# Mutating a nanobody against a YdeI/OmpD-associated family protein

The target, a bacterial YdeI/OmpD-associated family protein: MMTIYKFQAELEIIGINPFVALPIDILQHIFIDSGRKKSPIAICGQVNGNDYKQNLMFFKGNWRLYVNTTMLKNSPKRIGELVDFTIAYDLEPRMVKQPQVLSEALAKNLEAKEVFEQLTASKQLEINRYIARLKTDEAIERNVARAIGFLLGKNRFVGRDKP

The starting nanobody: QVQLQESGGGLVQAGGSLRLSCTTSGFTSNNYEISWFRQAPGEEREFVGAIFVAVGITYYADSVKGRFTISRDNAKNTFYLQMNSLKTEDTAVYYCAAKVQYRLTPTEPKIDEYWGQGTQVTVSS

The predicted pose of the binder on its target:
């Protein structure tokens, strides 16, 4: 069951990264709700009424909710603003949107697609996340080809011998 | 007013053990965390470990995990840092700190930080 907490917080910045600190009682509730005590902790909620998904991050003694421009428009320019939040532990698996190149490659190879769909959610995320982090079109295309070969049992990928 | 005082520092040989104490006063609720930090000369202050007091949850920096343990006196005035299997790299001034939730308004919790004065730990080879 997902408990939703409400709070206001002043937008702060460290380096170029806007963030808010959470109230200590809400942090403690999130630790209990999640059963987790280490960064990252997947969380979701609303910021000024707009939905977000994010990780609660620990760095050098501080737990922070980083507030990017997707969550709050022009956030680096709004330091000092009092912002309304809701927050809950995110019970759903952390989903990465499947890269389009990978989706297209799977659509063109039914055998690989069927293998992919039979993987656990964790293994599916592992593949999607790896491809999603690649920076160039060449790297994406090369590693999508490797992912298809892996699903067909032809090569290693993401540190695994087989699907 | 929240006050923190470290004690128990000293000289110890590598592989040895030492227990630091943080004597506390002035807390009005359980909505606080106690943290240990350390700072070697010429280096940034480094997080060591913390305890969230209301729930008893502890967590540690990777560099000390498995060697250091945070605990609390049953009288609830003293927090301990048990340091085992000490290395020369653990040489530093150790600080305890508290983050305390204070509500400035009914809708805006305020977190204040308090720091002790530090205690020297020296680990010789």
């Amino acid at each position: 069951m997902m408990t939703i907490y409400k709070f206001q917080a002043e937008l702060e910045i460290i380096g170029i990264n806007p963030f808010v600190a959470l109230p200590i009682d809400i942090l403690q509730h999130i630790f209990i709700d999640s059963g987790r005590k280490k960064s990252p902790i997947a969380i979701c909620g609303q910021v000024n009424g707009n939905d977000y998904k994010q990780n609660l991050m620990f760095f050098k003694g501080n737990w922070r909710l980083y507030v990017n421009t997707t969550m709050l428009k022009n956030s680096p320019k709004r330091i000092g603003e009092l912002v309304d939040f809701t927050i809950a532990y995110d019970l759903e698996p952390r989903m990465v949107k499947q890269p389009q190149v990978l989706s297209e490659a799977l659509a063109k190879n039914l055998e690989a697609k069927e293998v992919f769909e039979q993987l656990t959610a964790s293994k599916q995320l592992e593949i999607n996340r790896y491809i999603a982090r690649l920076k160039t079109d060449e790297a994406i295309e090369r590693n999508v080809a490797r992912a298809i070969g892996f699903l067909l049992g032809k090569n290693r990928f993401v540190g695994r011998d087989k699907p | 007013q929240v006050q923190l005082q470290e004690s128990g520092g000293g000289l110890v040989q590598a592989g040895g053990s030492l227990r630091l104490s943080c004597t506390t006063s002035g807390f009005t609720s359980n909505n606080y965390e106690i943290s240990w930090f350390r700072q070697a000369p010429g280096e940034e202050r480094e997080f060591v470990g913390a305890i969230f007091v209301a729930v008893g949850i502890t967590y540690y920096a990777d560099s000390v995990k498995g060697r250091f343990t945070i605990s609390r006196d049953n009288a609830k005035n003293t927090f301990y840092l048990q340091m085992n299997s000490l290395k020369t790299e653990d040489t530093a001034v150790y600080y305890c700190a508290a983050k305390v939730q204070y509500r400035l308004t009914p809708t805006e919790p305020k977190i204040d930080e308090y720091w002790g004065q530090g205690t020297q730990v020296t680990v010789s080879s």

The site includes a helical stretch (target Ile24, Asp25, Leu27, Gln28, Phe31 and Ile32), neighbouring strands, and loops bearing target Lys37, Lys38 and Lys60. All structures and binding outcomes here are computed, not measured.

Numbering is sequential along each chain, and residues belong to the nanobody unless marked as the target's. Each variant is made from, and compared with, the parent: the best design so far.

## Threonine 58 to arginine, threonine 107 to valine

Thr58 in CDR2 grazes target Lys37, and Thr107 in CDR3 grazes target Gln8. What do these mutations do to predicted affinity?

Prediction: They lower it. The variant cannot be placed reliably. Arginine may repel the target's lysine, but neither mutation is tested alone.

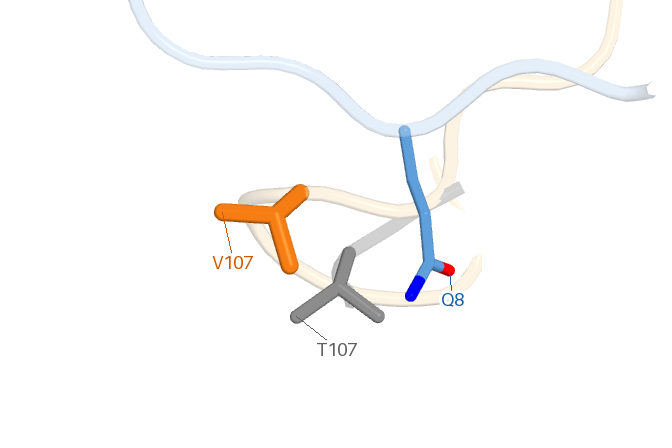
Threonine 107 to valine near target Gln8, with the old side chain gray, the new one orange and the target blue. Only one of the repeated predictions is pictured each time, with dashes for its possible hydrogen bonds; a bond that most other predictions lack is treated as absent in the text.

## Isoleucine 57 to aspartate, glutamine 101 to histidine

Ile57 in CDR2 rests against target Phe31 and Lys37. Gln101 in CDR3 contacts target Pro23 and hydrogen-bonds to target Ile24 and Asp25. Is this variant an improvement over the parent?

Prediction: No, it is a large step backward. No dependable pose emerges. Aspartate probably suits the aromatic neighbour poorly, and histidine may not reproduce glutamine's hydrogen bonds.

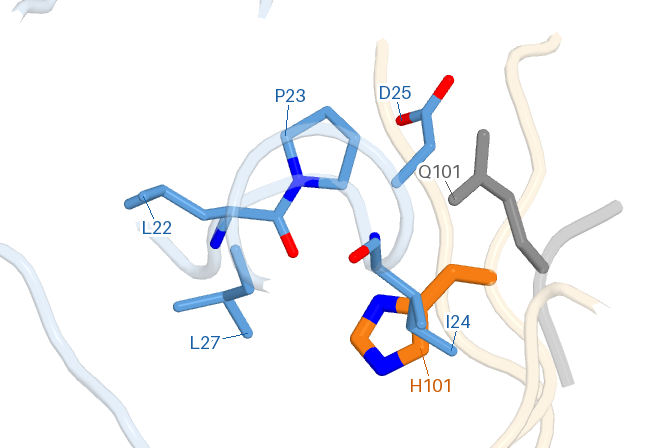
Glutamine 101 to histidine, overlaid on the parent's pose near target Pro23, Ile24 and Asp25.

## Phenylalanine 52 to valine, isoleucine 111 to tryptophan

Phe52 in CDR2 nestles among target Ile24, Leu27, Gln28, Phe31 and Trp63. Ile111 in CDR3 also meets target Ile24. Would modelled binding suffer?

Prediction: Yes, severely. The pose becomes uncertain. Valine may leave a hollow, while tryptophan may crowd its surroundings.

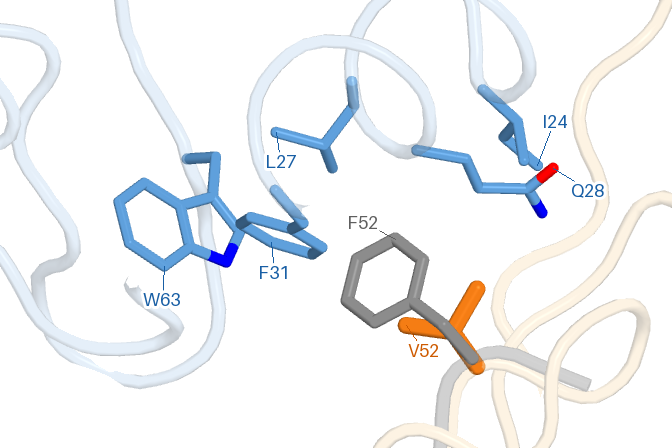
Phenylalanine 52 to valine among target Ile24, Leu27, Gln28, Phe31 and Trp63.

## Aspartate 112 to tyrosine

Asp112 in CDR3 has no consistent contact with the target. Does tyrosine represent an improvement?

Prediction: No, a major regression, with no reliable placement. Contacts do not explain this; perhaps aspartate supports the loop's shape.

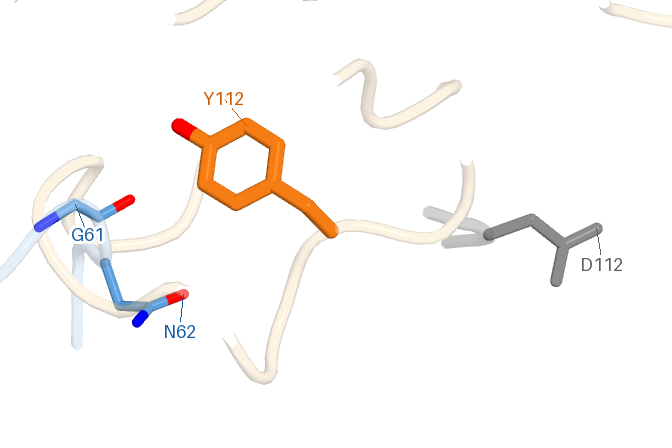
Aspartate 112 to tyrosine, overlaid on the parent's pose near target Gly61 and Asn62.

## Phenylalanine 52 to isoleucine, glutamine 101 to isoleucine

Phe52 covers the target's helix, and Gln101 hydrogen-bonds to its start. True or false: these mutations change predicted binding very little.

Prediction: False; binding deteriorates sharply, and the arrangement is unresolved. Isoleucine offers neither a broad ring nor a polar amide, so both losses could matter.

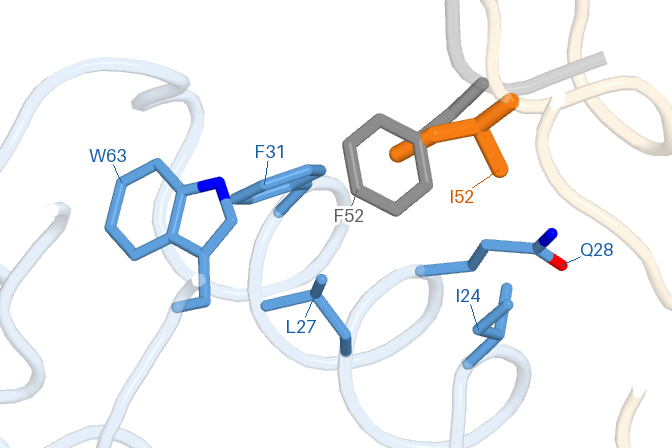
Phenylalanine 52 to isoleucine among target Ile24, Leu27, Gln28, Phe31 and Trp63.

## Asparagine 30 to leucine, glutamine 101 to isoleucine

Asn30 in CDR1 brushes target Gln28, while Gln101 bonds to the backbone of target Ile24 and Asp25. Good or bad for modelled binding?

Prediction: Very bad. No trustworthy pose is found. Every variant replacing Gln101 fares poorly, suggesting that its hydrogen bonds matter, though each carries another mutation.

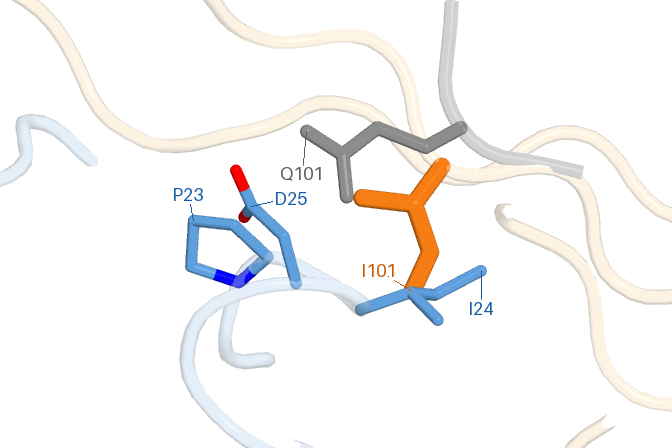
Glutamine 101 to isoleucine, overlaid on the parent's pose near target Pro23, Ile24 and Asp25.

## Valine 100 to glycine, proline 109 to valine

In CDR3, Val100 skims target Ile24 and Pro109 lies against target Pro23. What do these mutations do to predicted affinity?

Prediction: They raise it, and this variant becomes the parent. Gly100 and Val109 keep the same contacts. Elsewhere, Asp62 gains a salt bridge to target Lys38, Lys65 no longer sits near that like charge, and Ile57 leaves target Phe31. A more flexible CDR3 may let the nanobody settle better, though neither mutation can be credited alone.

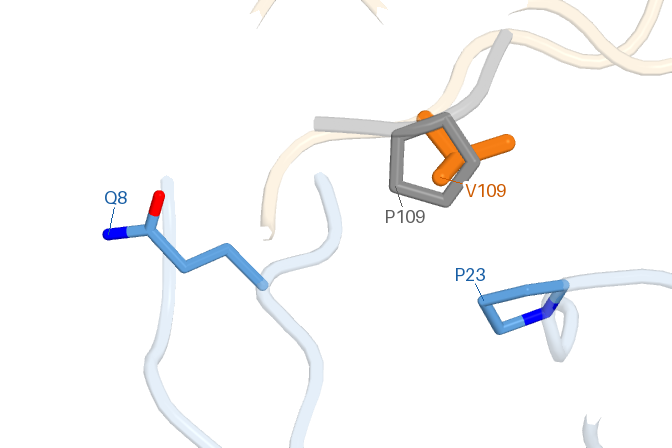
Proline 109 to valine near target Gln8 and Pro23.

## Phenylalanine 52 to leucine, valine 55 to serine

Phe52 now contacts target Ile24, Leu27, Gln28 and Phe31. Its CDR2 neighbour Val55 leans on target Gln28. Is this variant an improvement over the parent?

Prediction: No, it is far worse. Ser55 hydrogen-bonds to target Gln28, but Leu52 misses target Ile24 and Leu27. The pose shifts and Gln101 loses its bonds to the target backbone, probably adding to the cost.

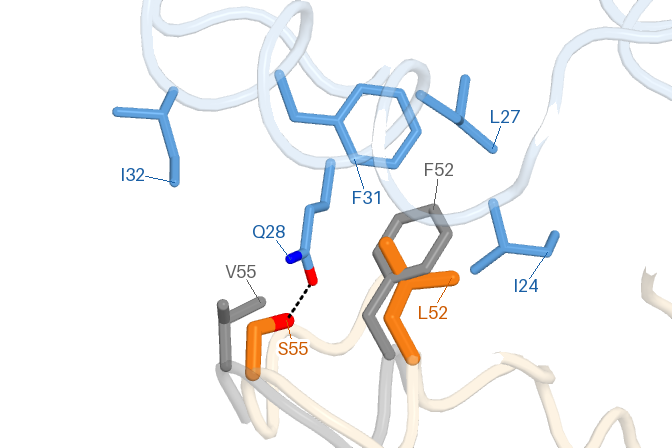
Phenylalanine 52 to leucine and valine 55 to serine near target Ile24, Leu27, Gln28 and Phe31.

## Isoleucine 57 to leucine, glutamate 108 to arginine

Ile57 now touches target Ile32, and Glu108 in CDR3 touches target Leu82. Would modelled binding suffer?

Prediction: No, it improves, and both mutations are carried forward. Leu57 meets target Phe31 and Lys37. Arg108 contacts target Gln8 and Leu82 and forms a salt bridge with target Glu10, although Thr107 loses a hydrogen bond to target Gln8. The new charge pairing plausibly contributes.

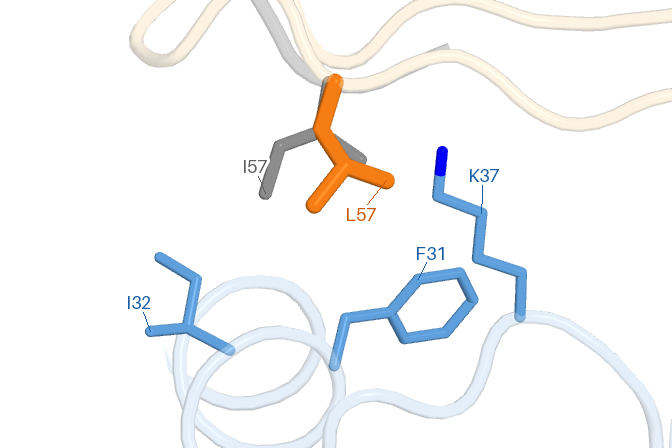
Isoleucine 57 to leucine near target Phe31, Ile32 and Lys37.

## Phenylalanine 52 to leucine

Phe52 still spans target Ile24, Leu27, Gln28 and Phe31. Does leucine alone represent an improvement?

Prediction: No, a steep regression. Leu52 retains only target Gln28 and Phe31, and CDR3 loses packing against target Phe7 and Gln8. Hydrophobicity alone seems insufficient without the ring's reach.

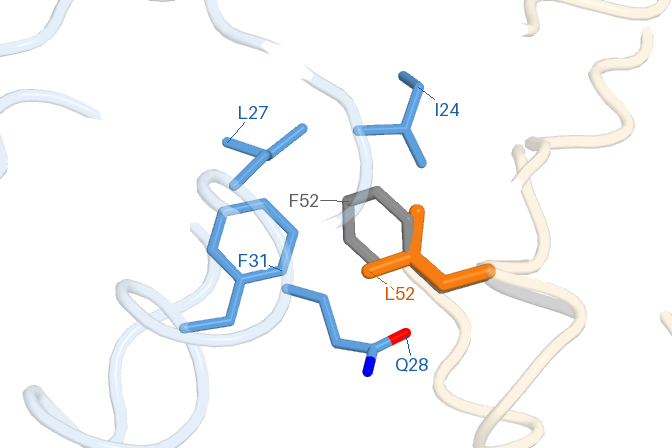
Phenylalanine 52 to leucine among target Ile24, Leu27, Gln28 and Phe31.

## Arginine 108 to glutamate

Arg108 pairs with target Glu10 and touches target Gln8 and Leu82. True or false: reverting it changes predicted binding very little.

Prediction: False; binding deteriorates. Glu108 keeps target Leu82 but puts a negative charge beside target Glu10. With Leu57 unchanged, this isolates a benefit from arginine, probably through charge complementarity.

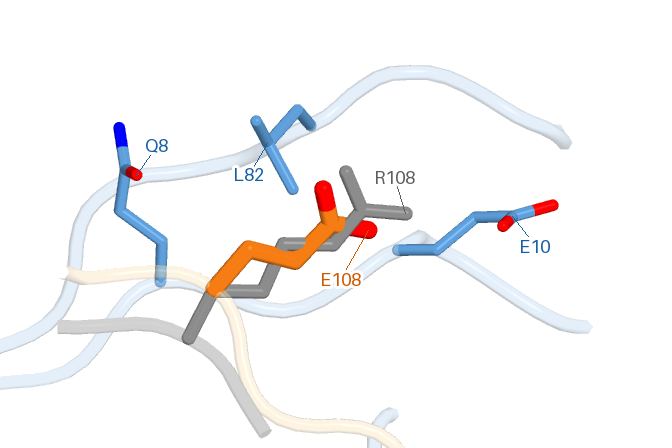
Arginine 108 to glutamate near target Gln8, Glu10 and Leu82.

## Phenylalanine 52 to leucine, alanine 54 to lysine

Phe52 lies across the target's helix, while Ala54 in CDR2 just reaches target Gln28. Good or bad for modelled binding?

Prediction: Very bad. Lys54 stays marginal, and Leu52 again misses target Ile24 and Leu27, which could account for the drop by itself.

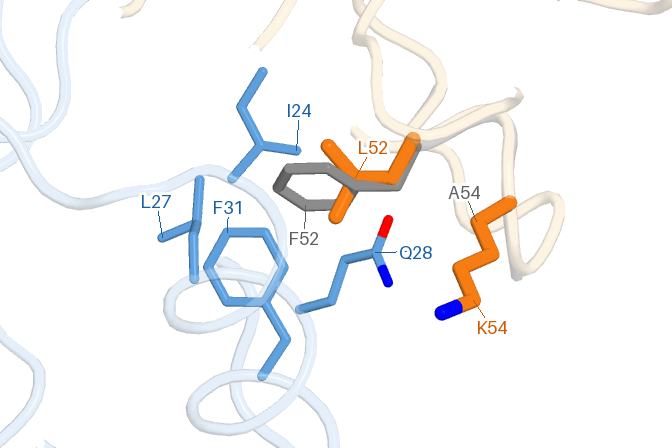
Phenylalanine 52 to leucine and alanine 54 to lysine near target Ile24, Leu27, Gln28 and Phe31.

## Tyrosine 59 to lysine

Tyr59 in CDR2 sits against target Phe31, Lys37 and Phe58 and hydrogen-bonds to target Trp63. What does lysine do to predicted affinity?

Prediction: It lowers it greatly, leaving no convincing pose. A flexible, charged chain probably fits poorly among these aromatic rings and beside another lysine.

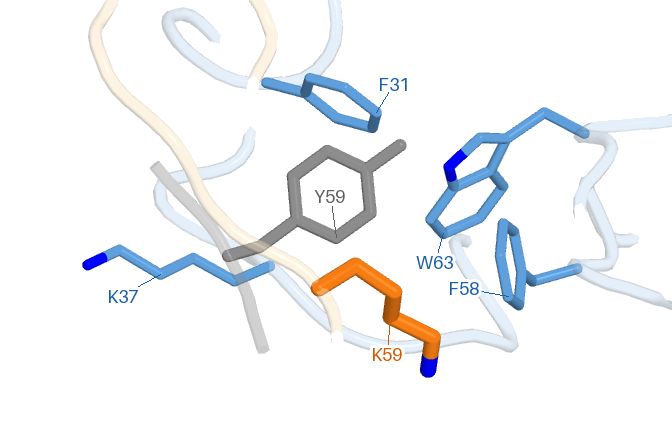
Tyrosine 59 to lysine among target Phe31, Lys37, Phe58 and Trp63.

## Asparagine 31 to arginine

Asn31 in CDR1 lightly touches target Ile24, Asp25 and Gln28. Is this variant an improvement over the parent?

Prediction: No, it is a large step backward. Arg31 only grazes target Ile24 and Asp25, forming no salt bridge, and Arg108 loses target Gln8. These small changes do not explain so large a loss.

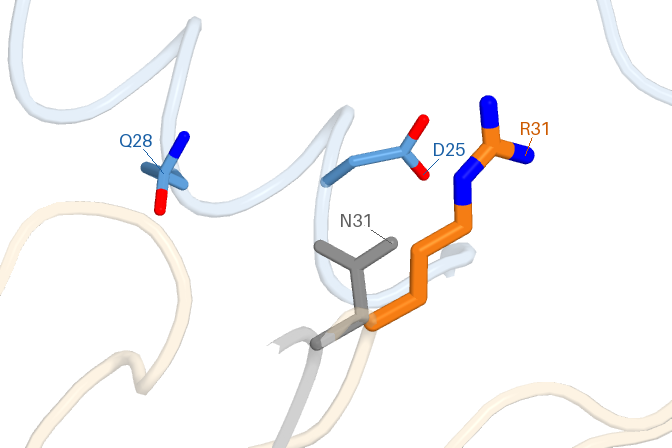
Asparagine 31 to arginine near target Asp25 and Gln28.

## Phenylalanine 52 to leucine, arginine 108 to glutamate

Phe52 covers the target's helix, and Arg108 pairs with target Glu10. Would modelled binding suffer?

Prediction: Yes, heavily. Leu52 keeps only target Gln28 and Phe31, and Glu108 only target Leu82. Each mutation is unfavourable alone, so both probably contribute.

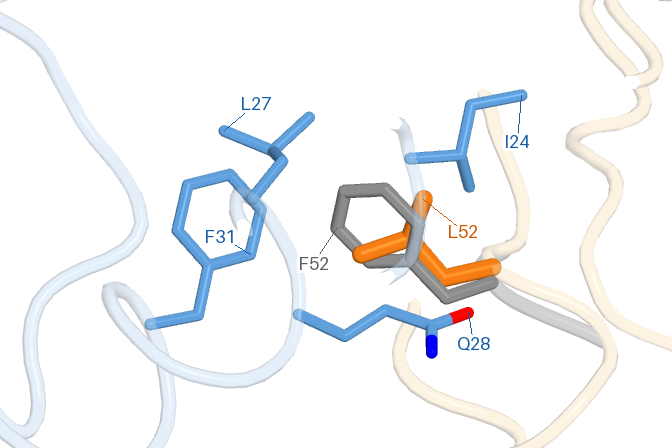
Phenylalanine 52 to leucine beside target Ile24, Leu27, Gln28 and Phe31.

## Leucine 57 to phenylalanine

Leu57 rests against target Phe31 and Lys37. Does phenylalanine represent an improvement?

Prediction: No; binding is about the same, and leucine stays. Phe57 keeps both partners. Asn31 and Phe47 gain contacts, while Thr58 loses a backbone hydrogen bond to target Lys37, so the changes may cancel.

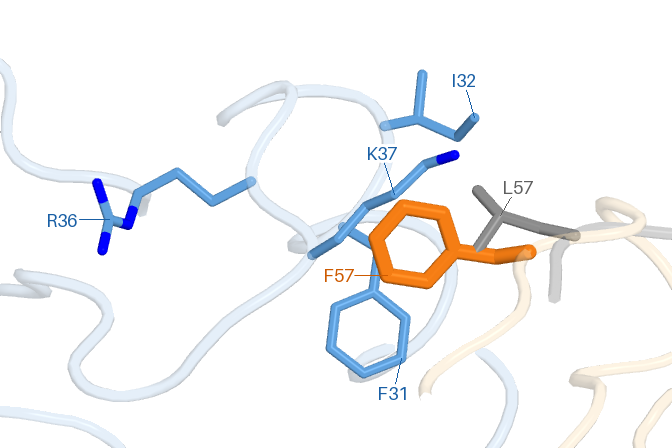
Leucine 57 to phenylalanine near target Phe31, Ile32, Arg36 and Lys37.

## Tyrosine 32 to alanine

Tyr32 in CDR1 makes glancing contact with target Ile24. True or false: alanine changes predicted binding very little.

Prediction: False; binding improves, and the mutation is kept. Ala32 makes the same faint contact, so the interface offers no explanation. Removing bulk may help the neighbouring loops settle.

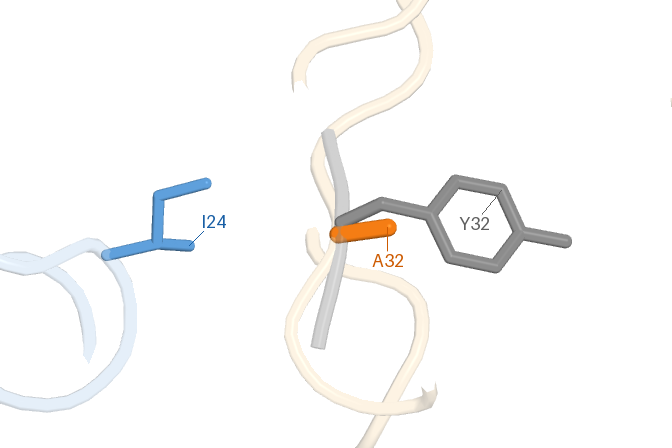
Tyrosine 32 to alanine near target Ile24.

## What this target wants

The best design carries Ala32, Leu57, Gly100, Arg108 and Val109. It has a confidently modelled interface and is predicted to bind far better than the starting nanobody.

Its sequence: QVQLQESGGGLVQAGGSLRLSCTTSGFTSNNAEISWFRQAPGEEREFVGAIFVAVGLTYYADSVKGRFTISRDNAKNTFYLQMNSLKTEDTAVYYCAAKGQYRLTPTRVKIDEYWGQGTQVTVSS

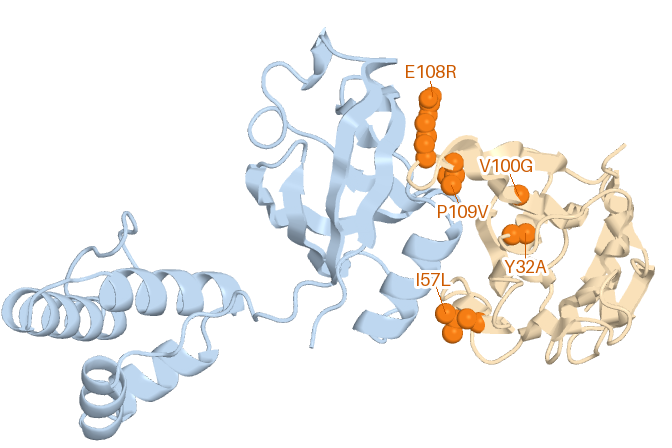
The final complex, with the target pale blue, the nanobody pale orange and the mutated side chains as orange spheres.

The predictions favour an aromatic core: Phe52 across the target's helix, and Tyr59 among target Phe31, Phe58 and Trp63. Beside them, position 57 accepts leucine or phenylalanine. In CDR3, they favour keeping Gln101's amide against target Ile24 and Asp25, and placing arginine at 108 against target Gln8 and Leu82, although its salt bridge to target Glu10 does not persist in the final model.

Opposite charges surround this core: Glu44 with target Lys60, Asp62 with target Lys38, and Arg103 with target Asp25. Alanine is favoured at 32, as is Gly100 together with Val109.

The predictions argue against aliphatic replacements for Phe52, lysine at 59 and glutamate at 108. They also disfavour arginine at 31 and tyrosine at 112, even though those positions make little or no contact with the target.